Side-chain preferences of a minibinder against a DUF302 protein

An isoleucine on one of the target's helices lay where both helices of the starting binder met its surface. The target was a DUF302 domain-containing protein from a Candidatus Woesearchaeota archaeon, and the binder was a 66-residue minibinder. All structures and shifts in binding described here were computed rather than measured.

Target sequence: MLQQQQMIEWTKLYIQSKDAFLKEIQNLSQNEEWHLIANLKNGTRRLYLAQEHLNTEILLPKLGTEPVFVIVNNSKQSFNELVDHWNELKTFPKLCIVFVNPDSDLEKKWLIYPYTHDRISDPQSLKLGLKTLFETVRETK

Starting design: MSAREIIKRMKEKVLRFMEEVKEAFKGDDGNDSDYSMEDLIEIVQSALTYLAGVEKHLLKEEKKRQ

The two are predicted to dock like this:
């Protein structure tokens, strides 16, 4: 399981890898509210929060109109939190939750945009679809 | 509703979603999208994995009832 500082370092590499071709990011910064901020050349921001396990009680009050990326360990606790609070999380169009395990011999990450995925989900199959994603990455214990 | 009807409806939702993704990539010339190209690729990959898992499960459950 990654500790918070390790998650921040992983997140920096992830951001840089995604930006390698289009180079939309002007700089990376941080403050007391966000572990990383990608300041884009077009004047907008992407906000990053690292949590060892997904904590919606801390997360939900921070969400607004800017894109937010929450980086969490691929733990069963985080998966259950996602499922249990889906109805609240799906109301934020610009929220992405990234589940990571760099030690996985399978995929190293999976992600979900709850608003977007809810548009293709049926209530009776939601947990099964999410479980399929969860199982693409080795569980963090 | 049968498993096959659920899967058909999910596939129709995916096709509609893909048209929305295509429109988002075109963007407004005077306004950048909230999503980068890499974000949209990741969203599509996530959605397809999600639906493949649901489809596999629903078909397996249907076989159990036969």
């Amino acid at each position: 399981m990654l500790q918070q500082q390790q998650m921040i370092e992983w997140t920096k590499l992830y951001i840089q890898s995604k930006d390698a071709f289009l180079k939309e990011i002007q700089n990376l910064s941080q403050n007391e509210e966000w572990h990383l901020i990608a300041n884009l050349k077009n004047g907008t921001r992407r906000l990053y929060l690292a949590q060892e396990h997904l904590n919606t009680e801390i997360l939900l009050p921070k969400l607004g109109t800017e894109p937010v990326f929450v980086i969490v360990n691929n733990s069963k606790q985080s998966f259950n939190e996602l499922v249990d609070h889906w109805n609240e999380l799906k109301t934020f169009p610009k929220l992405c939750i990234v589940f990571v395990n760099p030690d996985s011999d399978l995929e190293k990450k999976w992600l979900i945009y709850p608003y977007t995925h809810d548009r293709i989900s049926d209530p009776q199959s939601l947990k099964l679809g999410l479980k399929t994603l969860f199982e693409t990455v080795r569980e963090t214990k | 509703m049968s498993a096959r009807e659920i899967i058909k409806r999910m596939k129709e939702k995916v096709l509609r979603f893909m048209e929305e993704v295509k429109e988002a990539f075109k963007g407004d010339d005077g306004n950048d999208s909230d999503y980068s190209m890499e974000d949209l690729i990741e969203i599509v990959q996530s959605a397809l994995t999600y639906l493949a898992g649901v489809e596999k499960h629903l078909l397996k459950e249907e076989k159990k009832r036969q």

That isoleucine, I120, supported K13, V14 and F17 of the binder's first helix and L51 of its second. The second helix began with an acidic stretch, in which D39 and E42 formed salt bridges to the target's K18, and further along it laid Y50 against a leucine-rich patch. Each mutant was built on the best design so far, initially the starting design, and its changes were kept only if predicted binding improved.

With V to Y at position 14 and Y to H at position 50, the binder was predicted to roughly match the starting design, which was retained. Its Y14 only grazed the target's I120, on which valine had rested. The smaller H50 lost the target's L130, L133 and S121 but reached I120 and hydrogen-bonded to H117, so gains may have offset losses.

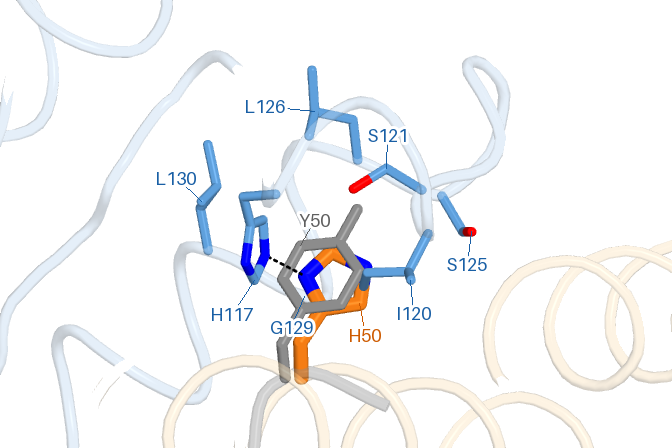
Y to H at position 50, with the old side chain gray, the new one orange and target residues, including H117, I120 and L126, blue. The close-ups each come from a single predicted structure, whose polar contacts are dashed; the discussion ignores those that don't recur across predictions.

With Y to F at position 35 and E to Q at position 42, the modelled binder appeared to underperform the starting design. Either ring at loop position 35 lay against the target's Y113. Neutral Q42, however, kept only the target's L111, giving up a hydrogen bond to Y14 and salt bridges to K18 and K109, a plausible cost of removing the charge.

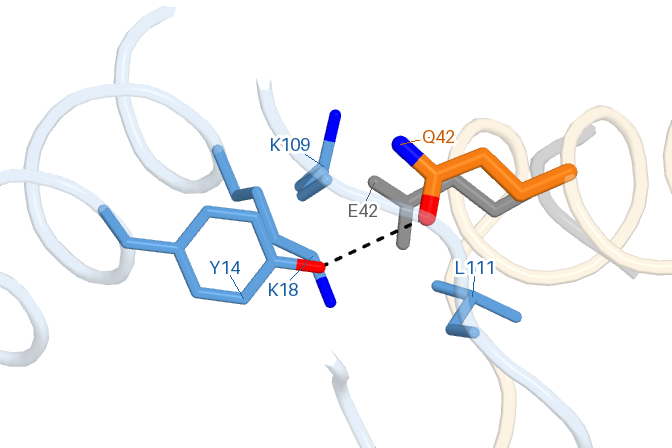
E to Q at position 42, with target residues Y14, K18, K109 and L111.

As for K to D at position 13 and S to Q at position 46, predicted binding suffered. The binder's D13 still touched the target's I120 but, being acidic, could not pair with D122. In the second helix, Q46 exchanged serine's hydrogen bond to the target's L111 backbone for contact with L133. Either lost polar link could have mattered.

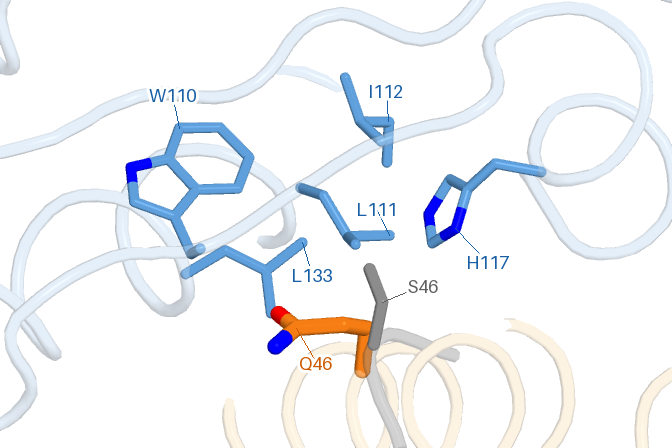
S to Q at position 46, with target residues L111, H117 and L133.

In the mutant carrying D to N at position 32 and E to D at position 42, interaction with the target was expected to be largely unaffected, and neither change was kept. Loop position 32 made no lasting contact in either form. The shorter D42 lost the target's Y14 and K109 yet preserved the salt bridge to K18, suggesting that charge mattered more than reach.

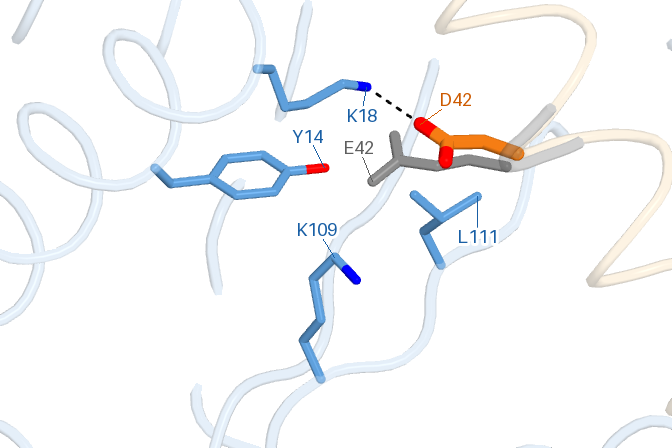
E to D at position 42, with target residues Y14, K18 and L111.

With F to G at position 17 and E to R at position 42, the binder was predicted to fall far below the starting design. It could not be placed reliably on the target, so its new contacts were unknown. Glycine removed a ring that had covered the target's T116 and I120 and may have loosened the first helix, while arginine would have brought positive charge toward K18.

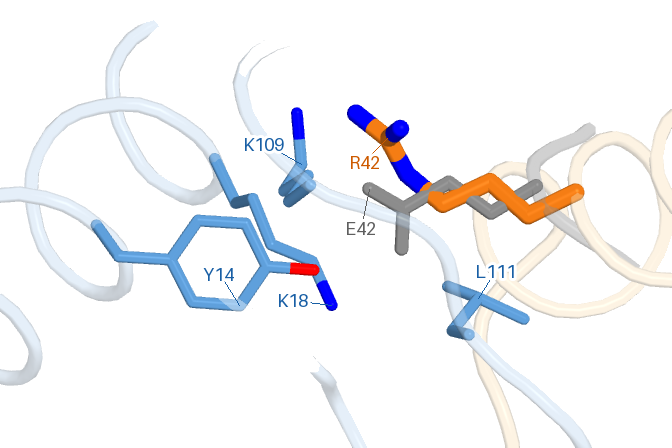
E to R at position 42, with target residues Y14, K18 and K109.

With D to L at position 39 and E to W at position 42, the modelled binder appeared much weaker than the starting design. Again no dependable arrangement emerged. Both acids had paired with the target's K18, and the binder's D39 also with the target's R46, so hydrophobic replacements probably left this basic patch without partners.

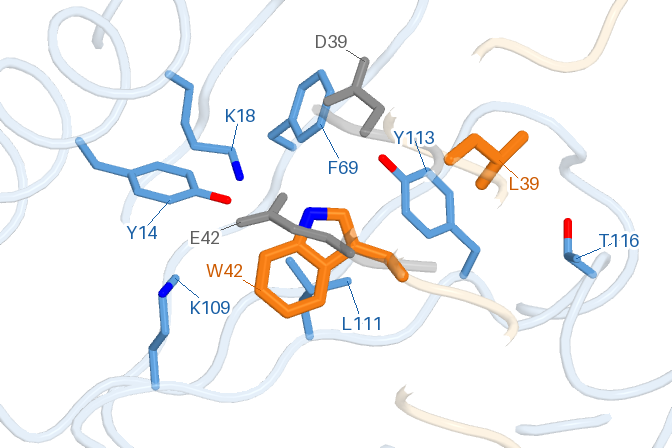
E to W at position 42 and D to L at position 39, with target residues Y14, K18 and Y113.

In the case of D to W at position 34 and G to S at position 53, computed binding declined. In the loop, W34 kept a backbone hydrogen bond to the target's R46 and still lay against K94, but without the salt bridge. In the second helix, S53 settled against the target's T132 while its neighbour V54 lost the target's S125. The losses apparently outweighed the added packing.

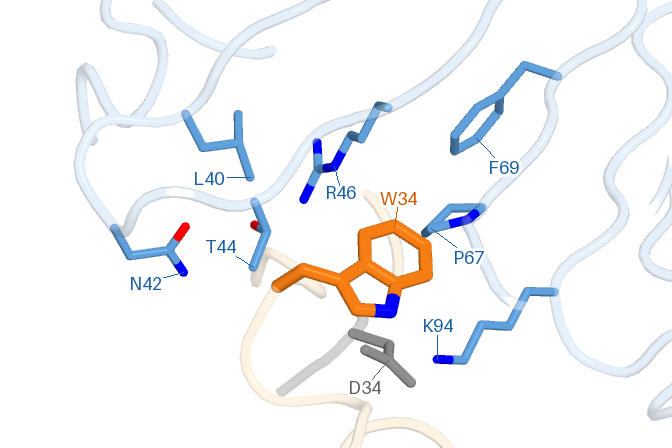
D to W at position 34, with target residues R46, P67 and K94.

In the mutant carrying F to V at position 17 and G to E at position 53, interaction with the target was expected to be favoured. The smaller V17 held the target's I120 but released T116. Where glycine had scarcely reached the target's T132, E53 lay along L133 and T136, and elsewhere the binder's S36 and M37 picked up the target's E24 and L22. Broader coverage may have helped, although the changes were not tested separately. Both were carried forward.

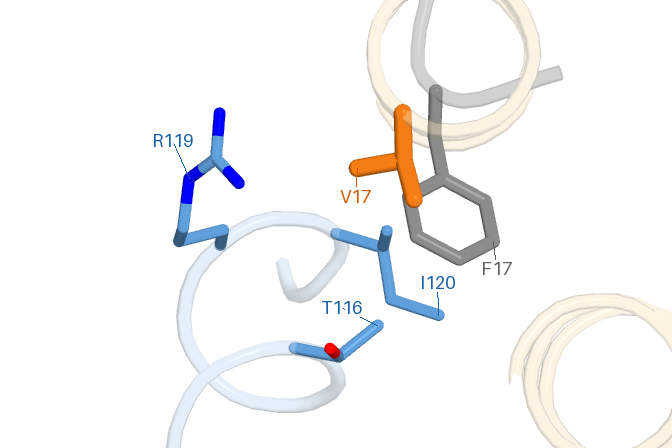
F to V at position 17, with target residues T116, R119 and I120.

With T to Q at position 49 and Y to F at position 50, the binder was predicted to outperform the best design so far. The longer Q49 rested on the target's L133, which threonine had only brushed. Lacking a hydroxyl, F50 surrendered the hydrogen bond to the target's S121 but added I112, L126 and L130 to its contacts. A nonpolar ring plausibly suited this hydrophobic patch, and both changes were kept.

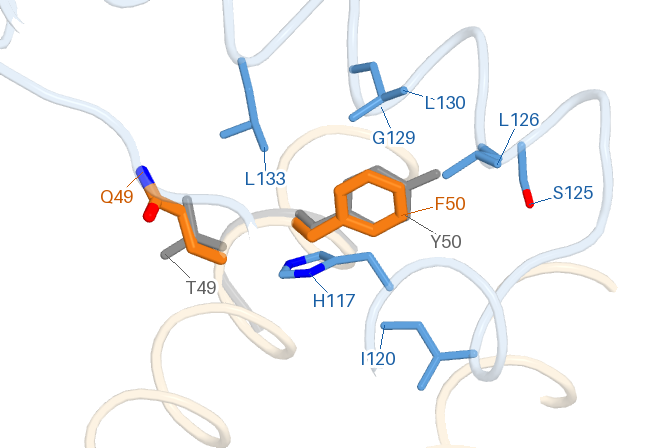
Y to F at position 50 and T to Q at position 49, with target residues H117, L126, L130 and L133.

With E to S at position 42 and L to I at position 58, the modelled binder appeared to trail the best design so far. Serine retained a hydrogen bond to the target's Y113 but lost Y14, L111 and the K18 salt bridge. Near the far end of the helix, I58 drew away from the target's L128, so the interface may have weakened in both places.

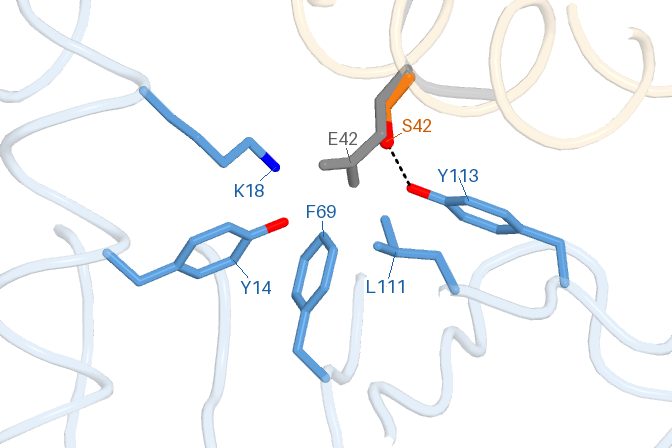
E to S at position 42, with target residues Y14, K18 and Y113.

As for K to R at position 13 and S to D at position 36, predicted binding improved. By this stage the binder's K13 merely rested on the target's I120, whereas R13 added a salt bridge to D122 and a hydrogen bond to the S121 backbone. Arginine's broad charged head can serve several partners at once, which perhaps compensated for the loop's D36 losing serine's hydrogen bonds to the target's E24 and R46. Both changes were adopted.

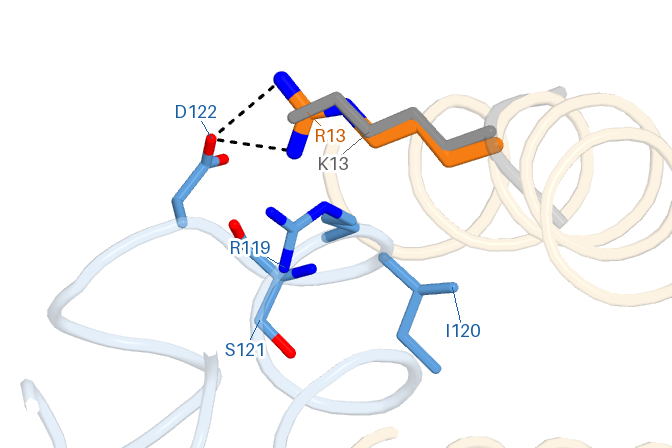
K to R at position 13, with target residues I120, S121 and D122.

In the mutant carrying D to P at position 32 and I to L at position 43, interaction was expected to be disfavoured. Direct contacts did not explain this, since position 32 stayed clear of the target and L43 met the target's Y113 and T116 as isoleucine had. Proline may have reshaped the loop, where the binder's D34 now approached the target's like-charged E24.

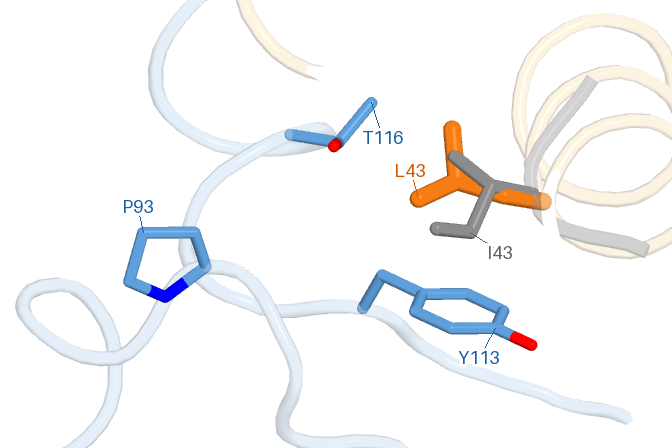
I to L at position 43, with target residues P93, Y113 and T116.

With S to A at position 46 and A to L at position 47, the binder was predicted to underperform the best design so far. Its A46 touched the target's Y113 in place of a backbone hydrogen bond to H117, and L47 pressed against the target's T116 and H117. The added bulk may have displaced the first helix, which lost contact with the target's Y115 and P93.

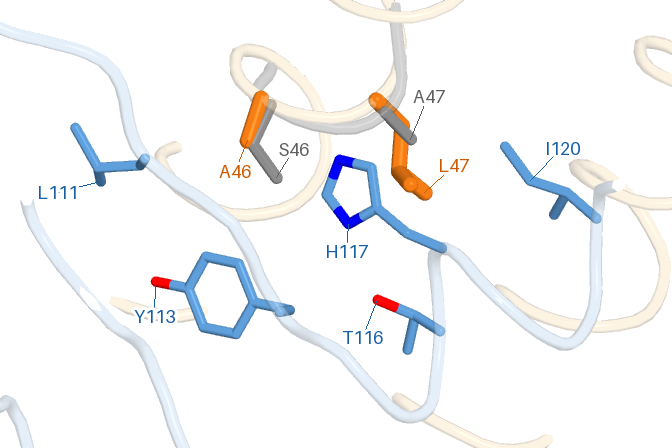
S to A at position 46 and A to L at position 47, with target residues Y113, T116 and H117.

With R to M at position 13 and E to D at position 38, the modelled binder appeared far weaker than the best design so far. Methionine kept the target's I120 but lost the polar links to S121 and D122. Early in the second helix, E38 had formed a salt bridge to the target's R46 despite lying beside the acidic D19 and E24. The shorter D38 lost that bridge while staying near the target's E24, probably leaving the repulsion uncompensated.

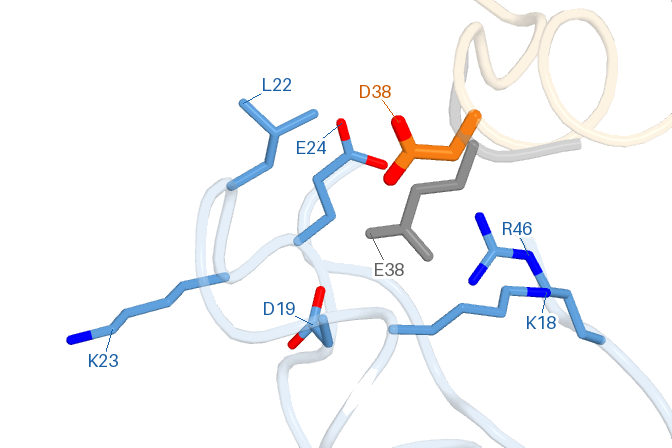
E to D at position 38, with target residues D19, E24 and R46.

In the case of V to Q at position 17 and E to L at position 38, computed binding suffered greatly. The polar Q17 hydrogen-bonded to the target's R119 but left I120, and the first helix also lost the target's Y115 and P93. The binder's L38 touched only the target's L22. Relief from like-charge repulsion apparently could not repay the lost packing and salt bridge.

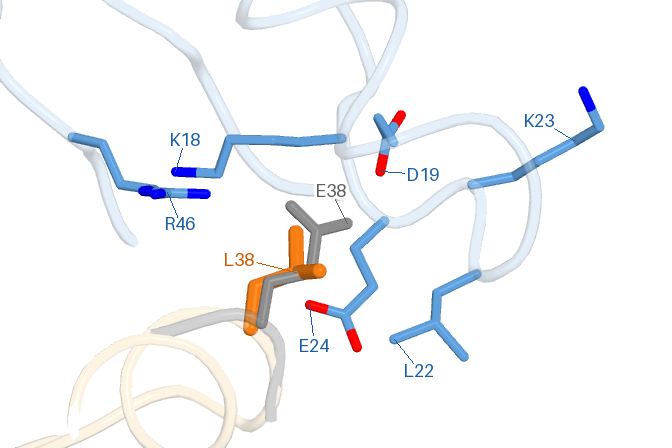
E to L at position 38, with target residues L22, E24 and R46.

In the mutant carrying M to I at position 10 and F to L at position 25, predicted interaction was essentially unaffected, and neither change was kept. In the first helix, position 10 only skimmed the target in either form, while L25 lost the ring's contact with the target's K94. New contacts from the binder's D36 to the target's L40 and N42 may have balanced the losses along that helix.

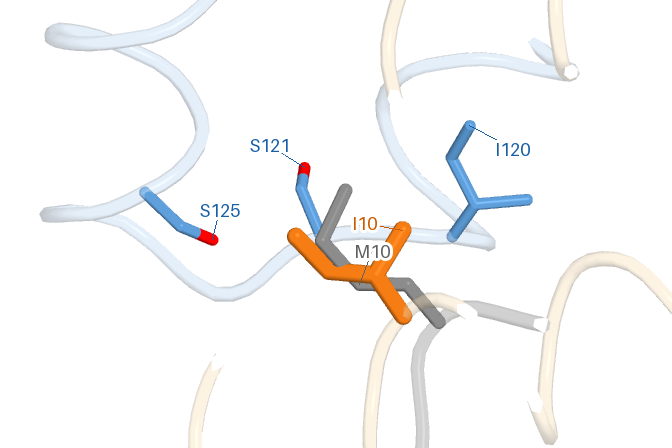
M to I at position 10, with target residues I120, S121 and S125.

With F to L at position 25 and E to D at position 53, the binder was predicted to roughly match the best design so far, which was retained. Leucine again left the target's K94, and D53 kept the target's T132 but not L133. Neither lost contact seemed essential, although the binder's Y35 now lay against K94 and may have stood in for the missing ring.

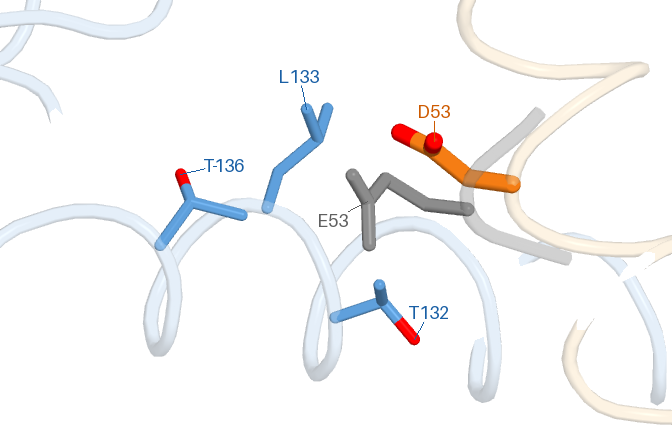
E to D at position 53, with target residues T132, L133 and T136.

With E to R at position 42 and E to D at position 53, the modelled binder appeared to underperform the best design so far. Arginine forfeited glutamate's contacts with the target's Y14, K18, L111 and Y113 and sat near the target's positively charged R46. The binder's D53 again touched only the target's T132. Since that change had been tolerated in another pairing, the charge reversal was the likelier cause, though it was never tested alone.

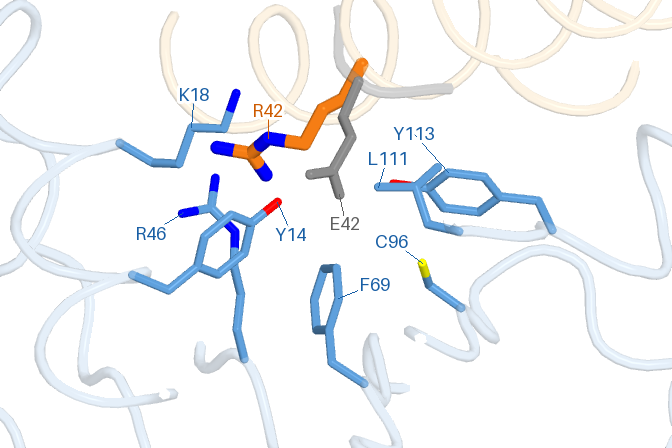
E to R at position 42, with target residues K18, R46 and Y113.

The best design overall combined R13, V17, D36, Q49, F50 and E53. It was predicted to bind far better than the starting design, and its interface was modelled with confidence.

Final design: MSAREIIKRMKERVLRVMEEVKEAFKGDDGNDSDYDMEDLIEIVQSALQFLAEVEKHLLKEEKKRQ

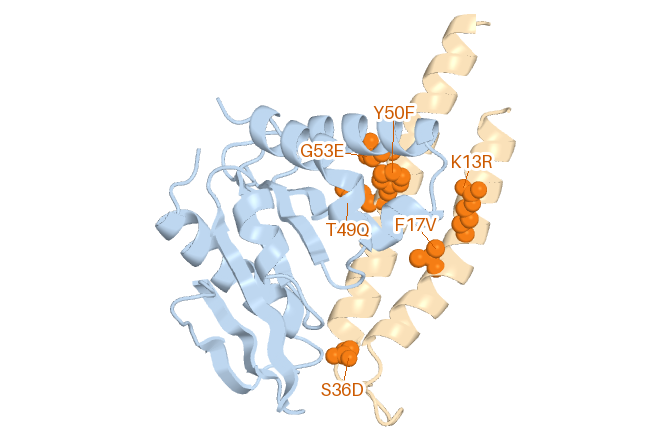
The whole final complex, with the target pale blue, the binder pale orange and side chains that differ from the start as orange spheres.

Taken together, the predictions favoured a binder that presented acids at positions 38, 39 and 42 to the target's K18 and R46. Position 42 accepted glutamate or aspartate, whereas position 38 seemed to need glutamate's length. Further along that helix, they favoured phenylalanine at position 50 against the target's L126, L130 and L133, flanked by glutamine at 49 and either acid at 53. On the first helix, they favoured arginine at position 13 facing the target's S121 and D122, and a compact hydrophobic residue at 17 beside the target's I120.

Binder positions 10 and 25 appeared tolerant of conservative changes. The predictions argued against a neutral or basic residue at position 42, loss of positive charge at 13, glycine or glutamine at 17, and added bulk at 46 or 47. Because the changes were always made in pairs, each of these single-position preferences remained an inference.